Interviewer: A lone phenylalanine sits among mostly charged side chains on a helical surface of our target, transcription elongation factor GreA from Candidatus Portnoybacteria.

The target sequence is: MNLTKENLEKLQKKLDFLKKPKRREISLRIQSAKELGDLSENAEYNEAKEAQSLNEAAIAELEKQIREATIIEESKSNKIQISSNVKVQSVKGVQQFTIVSSNESNPLEGKISDESPLGKILINHCAGDKVELELPDQKVNYKILEVR

The starting minibinder, 93 residues long, is: QSIEEIKEAAEKFLGLLKSNPELQAYAEYFEDNKEIFISIMGKILKLDPDFPEKFNNDEFLREALALVVEAVIDGELTEENVAEFKELFAKYQ

Co-folded model of the target and the binder:
Amino acid sequence: MNLTKENLEKLQKKLDFLKKPKRREISLRIQSAKELGDLSENAEYNEAKEAQSLNEAAIAELEKQIREATIIEESKSNKIQISSNVKVQSVKGVQQFTIVSSNESNPLEGKISDESPLGKILINHCAGDKVELELPDQKVNYKILEVR
Amino acid sequence: QSIEEIKEAAEKFLGLLKSNPELQAYAEYFEDNKEIFISIMGKILKLDPDFPEKFNNDEFLREALALVVEAVIDGELTEENVAEFKELFAKYQ
Repeated sequence: MNLTKENLEKLQKKLDFLKKPKRREISLRIQSAKELGDLSENAEYNEAKEAQSLNEAAIAELEKQIREATIIEESKSNKIQISSNVKVQSVKGVQQFTIVSSNESNPLEGKISDESPLGKILINHCAGDKVELELPDQKVNYKILEVR
Repeated sequence: QSIEEIKEAAEKFLGLLKSNPELQAYAEYFEDNKEIFISIMGKILKLDPDFPEKFNNDEFLREALALVVEAVIDGELTEENVAEFKELFAKYQ
């Protein structure tokens, strides 16, 4: 399982909670049910034992996830803006270009204006987003693969 | 919300947890995570300044405890936590 350092810390904090305060609360519920001494309280005992079983299963699952974790560095998510280098996918294939101001537009060098139809729909989007370019005769869907 | 008001709300919450043997371990957990707990309490008070006034209702206290635990484990009040607190506050107006 691939986790960021932050996500791994959250899993560890949840594990610590289940192993310390939650486990202790459940143990006291079981003890209290047993101390009543009345078999008519079996429902409380059975519920506490079920909660124990579920809590121990959750602990085991979290320990497995943490043990098998591969730490990845969090990729900074950049919004597309002027100067961004953008890689997109459409039905025509993969394209790469740089968003520039209108004064710097040069389609032959892959520089498109932020005021162009394609530039406008890409601005403020991130990698993983899908956008739709509306042309007079058709609509073209793009998936944003990378933003640099 | 002044830092004194936040600390007072936190101590009231902890005191009620400590008074119940089954919940005492949660008070210890919050004390072990005091900075996060105080920060979360401050954010909750921004959502509802009357939050501490509702602690006398045992059902409210237990439902609130579950949400506070999740926020402290997360280390923040997420959008989902905020929505859950707002729903709780509407239920116990």

What kind of evidence do we have?

Designer: Every complex is a computed model, and every outcome is a prediction rather than a measurement.

Interviewer: The first round makes the binder substitutions A25V, Y26I and D32N in helix 2. What do the original residues touch?

Designer: The starting design has no reliable placement on the target, so their contacts are unknown. The variant ranks lower and is dropped. Its placement is also uncertain, which leaves no structural explanation.

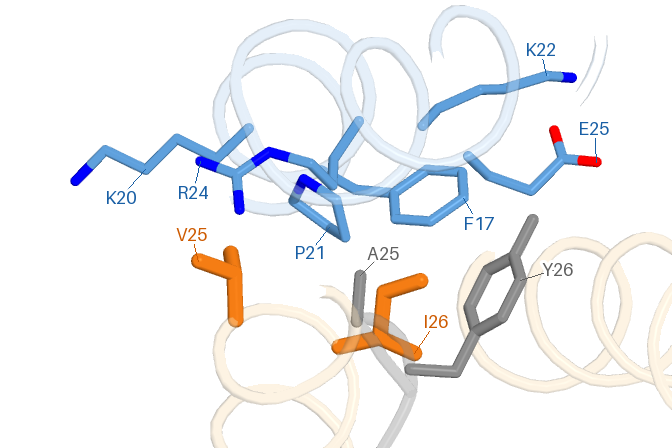
Y26I and A25V, with old side chains in gray, new ones in orange, and target residues including Phe17, Pro21 and Glu25 in blue. These views use one predicted model apiece and draw its polar contacts as dashes; only those that persist from model to model count as bonds in the text.

Interviewer: What about A66E alone, in helix 4?

Designer: Binder Ala66 has no dependable contacts to describe either. The substitution is predicted to be advantageous and gives us a new working design. Glu66 makes no consistent contact with the target at this stage, so the interface doesn't explain the gain.

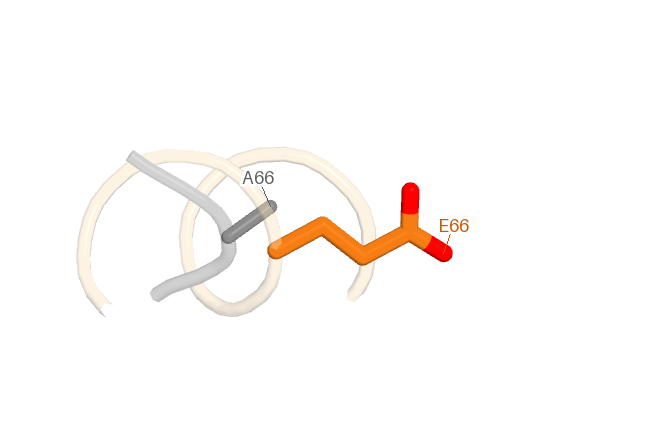
A66E, with no target residue near enough to be drawn.

Interviewer: Next come I3L in helix 1 and E22I in helix 2.

Designer: Binder Ile3 has no regular partner on the target. Binder Glu22 rests against target Leu28 and Arg29 and hydrogen-bonds to Ser32, but lies near the similarly charged Glu25. Predicted binding is stronger, and both substitutions stay. Ile22 gives up the hydrogen bond and fits against target Glu25, Leu28 and Arg29. Replacing repulsion with nonpolar packing probably helps, though I3L could contribute.

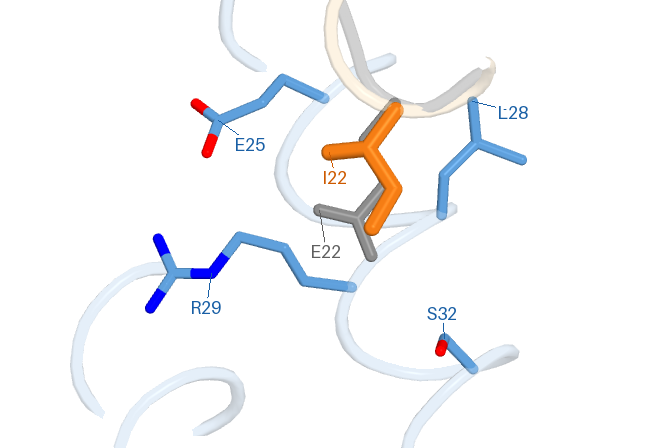
E22I beside target Glu25, Leu28, Arg29 and Ser32.

Interviewer: How does V69E fare in helix 4?

Designer: Binder Val69 leans on target Phe17, that lone phenylalanine. The substitution is predicted to be damaging, so valine stays. Glu69 still meets the ring, which likely costs its carboxylate some contact with water without offering a compensating charge.

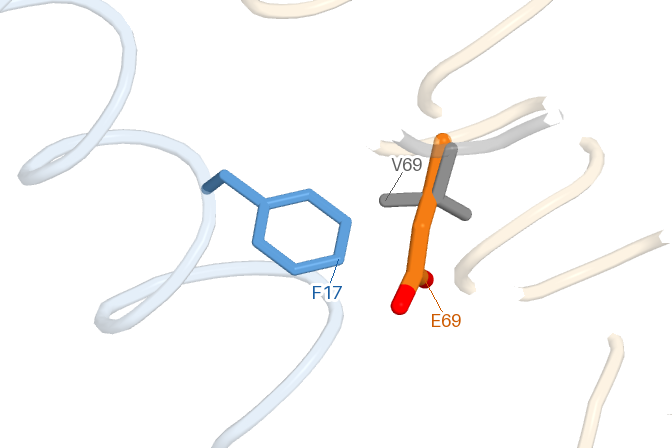
V69E beside target Phe17.

Interviewer: And D32E in helix 2, with E59K and L65A in helix 4?

Designer: Binder Asp32 grazes target Lys20, while Glu59 and Leu65 have no lasting contacts. This combination ranks higher and becomes the working design. Of the new residues, only Lys59 brushes the target, at Glu47. Elsewhere, binder Arg62 forms a salt bridge with target Glu25, despite approaching target Arg29, and binder Glu66 forms one with target Lys22. Binder Tyr26 loses its packing with target Pro21, as does binder Ile73 with target Phe17. The new charge pairs may outweigh those losses, but no single substitution can take credit.

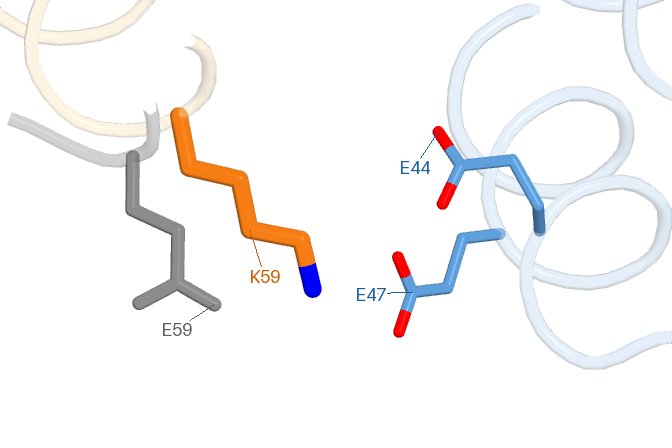
E59K near target Glu44 and Glu47, with the old binder overlaid on the new pose.

Interviewer: Then we have N33K in a loop, K46N in helix 3, and V69G.

Designer: Of these binder positions, only Val69 engages the target, at Phe17. The variant ranks better, and all three substitutions carry forward. Gly69 hardly reaches the ring, but binder Ile73 regains it, and binder Tyr26 settles against target Pro21 and Lys22. Target Lys10 loses packing with Ile73 and a backbone hydrogen bond with binder Asp74. Removing the valine may let its neighbors seat better, although the glycine's effect isn't isolated.

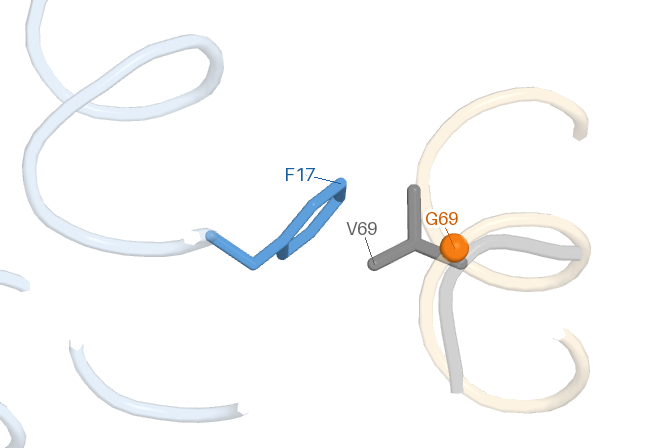
V69G beside target Phe17.

Interviewer: What happens with I22E and A25K, plus E79K in helix 5?

Designer: Binder Ile22 covers target Glu25, Leu28 and Arg29, binder Ala25 sits against target Pro21 and Arg24, and binder Glu79 has no stable contact. Predicted binding is much weaker, so the set is discarded. Glu22 recovers the hydrogen bond to target Ser32 but stops packing against Glu25. Binder Lys25 keeps alanine's partners, bringing a positive side chain to target Arg24. Either new charge could be a poor match there.

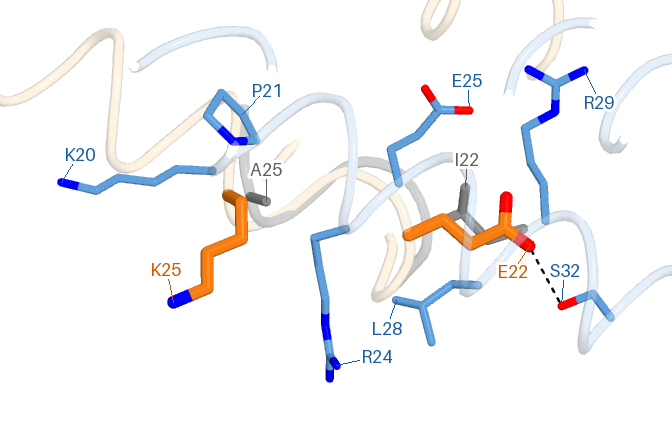
I22E and A25K among target Pro21, Arg24, Glu25, Leu28, Arg29 and Ser32.

Interviewer: The next round combines R62A and I73E in helix 4 with E80K in helix 5.

Designer: Binder Arg62 lies along target Glu25 and Arg29, with a salt bridge to the former. Binder Ile73 contacts target Lys13, Lys14 and Phe17, while binder Glu80 has no regular partner. The variant ranks far lower and is dropped. Ala62 only skims target Glu25, Glu73 keeps isoleucine's neighbors, and binder Tyr26 loses target Lys22. The missing salt bridge and a charge against the aromatic ring are both plausible causes.

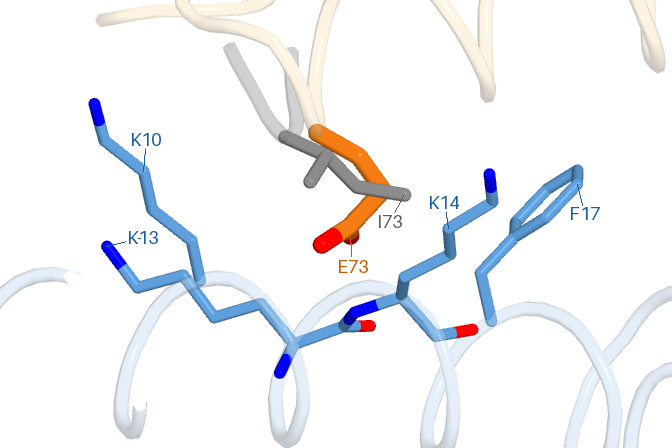
I73E with target Lys10, Lys13, Lys14 and Phe17.

Interviewer: What about Y26E with E80N?

Designer: Binder Tyr26 spans target Phe17, Pro21, Lys22 and Glu25, hydrogen-bonding to the last, whereas Glu80 holds nothing on the target. The pair is predicted to be severely damaging, and neither is kept. Asn80 stays unengaged, and Glu26 puts a negative charge beside target Glu25. Repulsion and the loss of the ring probably outweigh a new contact between binder Leu23 and that glutamate.

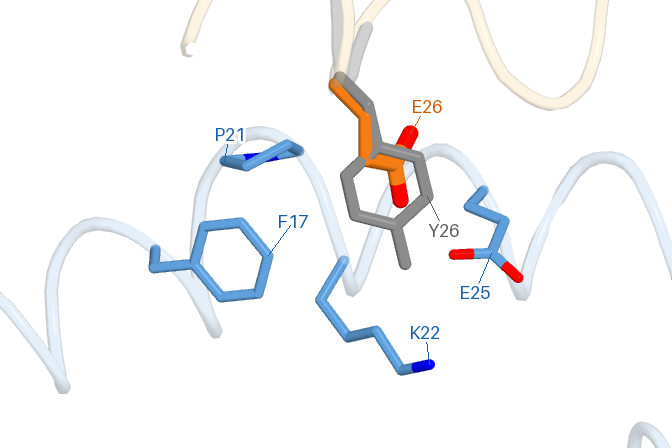
Y26E with target Phe17, Pro21, Lys22 and Glu25.

Interviewer: Now I22E comes with E66G and I73L.

Designer: Binder Ile22 occupies the patch around target Leu28, Glu66 pairs with target Lys22, and Ile73 meets target Lys13, Lys14 and Phe17. This ranks far worse, so the working design stands. Leu73 keeps the same partners, but Gly66 forfeits the salt bridge and binder Glu22 again trades packing against target Glu25 for a bond to Ser32. Binder Tyr26 also loses its hydrogen bond and its contact with target Lys22. A new salt bridge from binder Lys59 to target Glu44 apparently cannot offset all this.

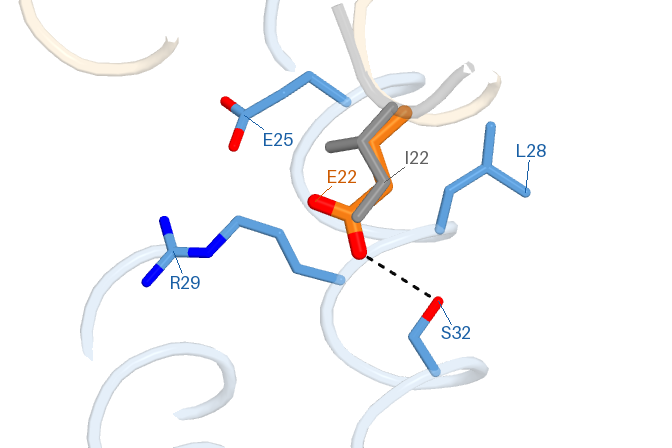
I22E beside target Glu25, Leu28, Arg29 and Ser32.

Interviewer: How do L3I, A25G and A65L do?

Designer: Binder Leu3 has no consistent contact, Ala25 rests on target Pro21 and Arg24, and Ala65 just brushes target Phe17. Predicted binding is weaker, and none is retained. Gly25 scarcely reaches alanine's partners, Ile3 and Leu65 hold nothing, and binder Arg62 loses packing with target Glu25 and Arg29. Glycine removes a methyl group and tends to loosen helices, which may matter, but the other substitutions could share the blame.

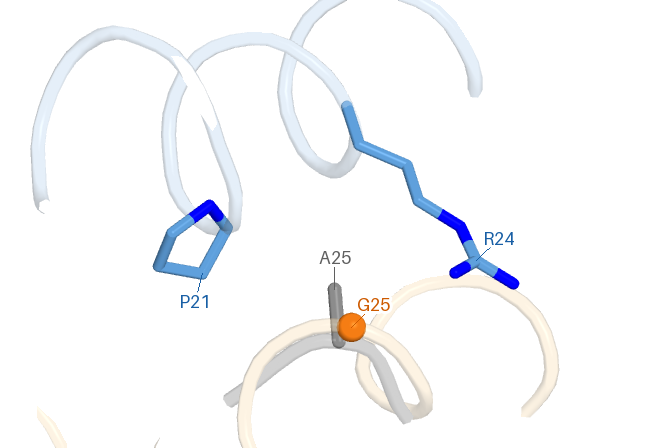
A25G beside target Pro21 and Arg24.

Interviewer: And E32Y, K59R and R62P?

Designer: Binder Glu32 is unengaged, Lys59 lightly touches target Glu44 and Glu47, and Arg62 bridges to target Glu25 while lying against Arg29. The variant ranks much lower and is set aside. None of the new residues keeps a steady contact, and binder Ile22 and Tyr26 lose target Arg29 and Lys22, respectively. Proline removes the salt bridge and, lacking a backbone amide hydrogen, may also distort helix 4.

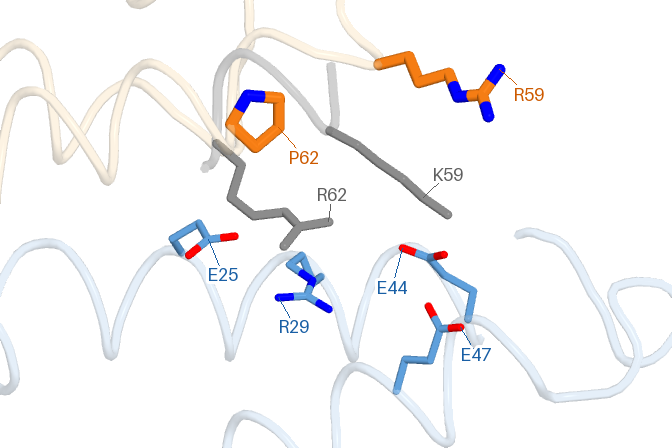
R62P and K59R with target Glu25, Arg29, Glu44 and Glu47.

Interviewer: What comes of E66W, the loop substitution T78Y, and E79R?

Designer: Binder Glu66 pairs with target Lys22 but also sits near target Glu25, while Thr78 and Glu79 have no lasting contacts. The set is predicted to be tolerated, ranking about the same, and isn't adopted. Trp66 lies against target Lys22 and hydrogen-bonds to Glu25, Tyr78 grazes target Lys10, and Arg79 stays free. New contacts and relief from repulsion may balance the lost salt bridge.

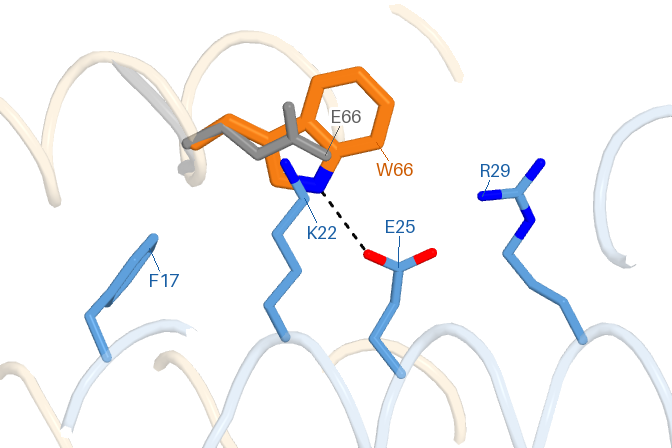
E66W with target Phe17, Lys22, Glu25 and Arg29.

Interviewer: What does I73W do by itself?

Designer: Binder Ile73 nestles against target Lys13, Lys14 and Phe17. Predicted binding is essentially unchanged, so isoleucine stays. Trp73 keeps those partners and adds target Lys10, while binder Tyr26 loses target Lys22. This patch seems to accept a larger hydrophobic group without rewarding it.

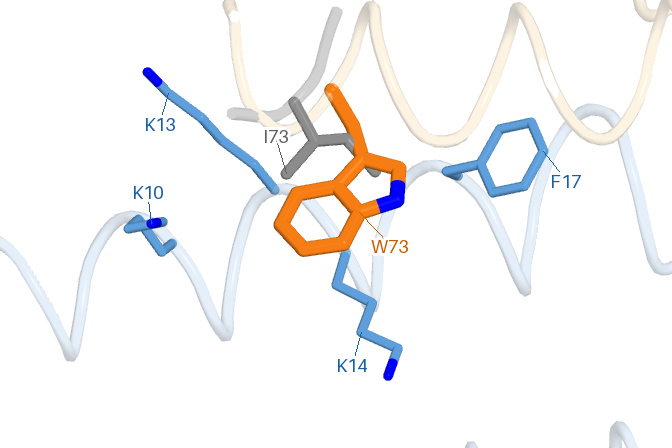
I73W with target Lys10, Lys13, Lys14 and Phe17.

Interviewer: And Y26F together with E80F?

Designer: Binder Tyr26 touches target Phe17, Pro21 and Lys22 and hydrogen-bonds to Glu25, while binder Glu80 has no target partner. The pair ranks worse and is dropped. Phe80 finds no partner either. Phe26 keeps most of the packing but loses target Lys22 and the hydrogen bond. That suggests the tyrosine hydroxyl matters, though two positions change together.

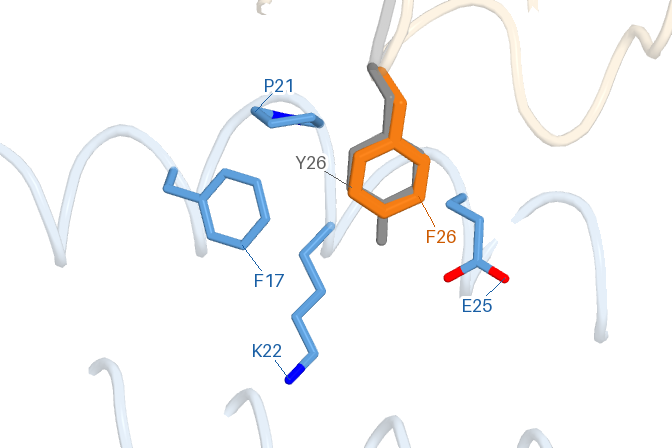
Y26F with target Phe17, Pro21, Lys22 and Glu25.

Interviewer: How about E79R on its own?

Designer: Binder Glu79 makes no persistent contact with the target. The variant ranks about level, leaving the working design as it is. Arg79 makes none either, which probably explains why reversing the charge matters so little.

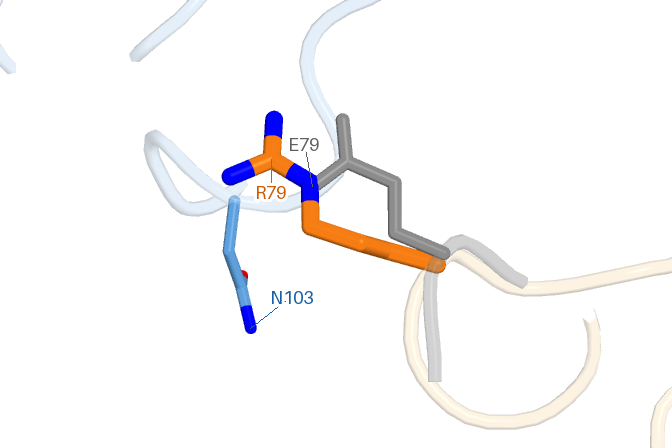
E79R and target Asn103, with the old binder overlaid on the new pose.

Interviewer: What if E66W is paired with D74E, also in helix 4?

Designer: Binder Glu66 has its bridge to target Lys22, and Asp74 only skims target Lys10. The pair is predicted to be tolerated, with no clear gain, and isn't carried forward. Trp66 again meets target Lys22 and hydrogen-bonds to Glu25, while the longer binder Glu74 forms a salt bridge with target Lys10. Surface salt bridges compete with water, which may limit its value.

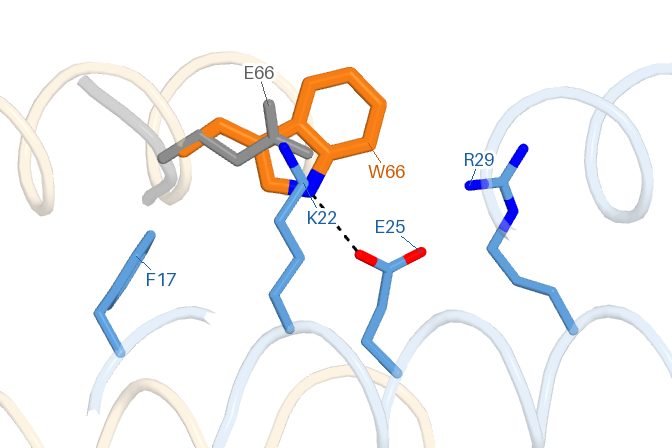
E66W beside target Phe17, Lys22, Glu25 and Arg29.

Interviewer: Which design is best overall?

Designer: The working design from the sixth round, carrying I3L, E22I, D32E, N33K, K46N, E59K, L65A, A66E and V69G. It ranks far higher than the start, and its interface is predicted with confidence.

Its sequence is: QSLEEIKEAAEKFLGLLKSNPILQAYAEYFEEKKEIFISIMGKILNLDPDFPEKFNNDKFLREAAELVGEAVIDGELTEENVAEFKELFAKYQ

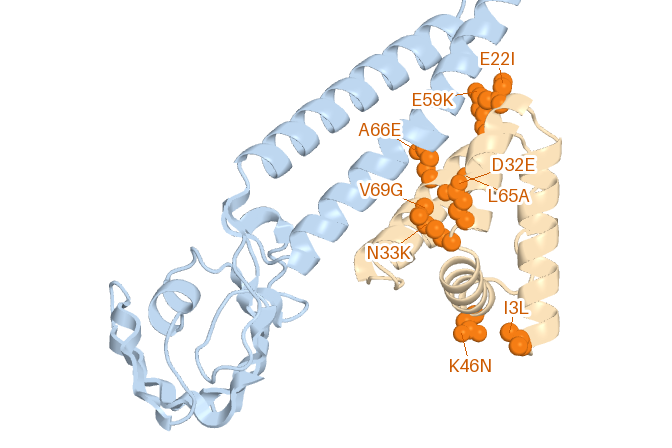
The whole final complex, with the target in pale blue, the binder in pale orange, and side chains that differ from the start as orange spheres.

Interviewer: So what does this target want from a binder?

Designer: The predictions favor two helices that combine nonpolar packing with matched polar groups. On binder helix 2, that means hydrophobic Ile22 against target Glu25, Leu28 and Arg29, and compact Ala25 against target Pro21 and Arg24. Binder Tyr26 covers target Phe17 and Pro21 and hydrogen-bonds to Glu25. Binder Tyr29 also covers that ring and proline, though no substitution probes it.

On helix 4, they favor positive Arg62 opposite target Glu25, either glutamate or tryptophan at position 66 beside target Lys22, and isoleucine or tryptophan at 73 over target Phe17 and its neighboring lysines. Small residues at binder positions 65 and 69 may help these contacts form.

They disfavor glutamate at binder position 69. With less certainty, because the substitutions come in groups, they also argue against glutamate at 22, 26 or 73, removing the hydroxyl at 26, lysine or glycine at 25, glycine at 66, and alanine or proline at 62.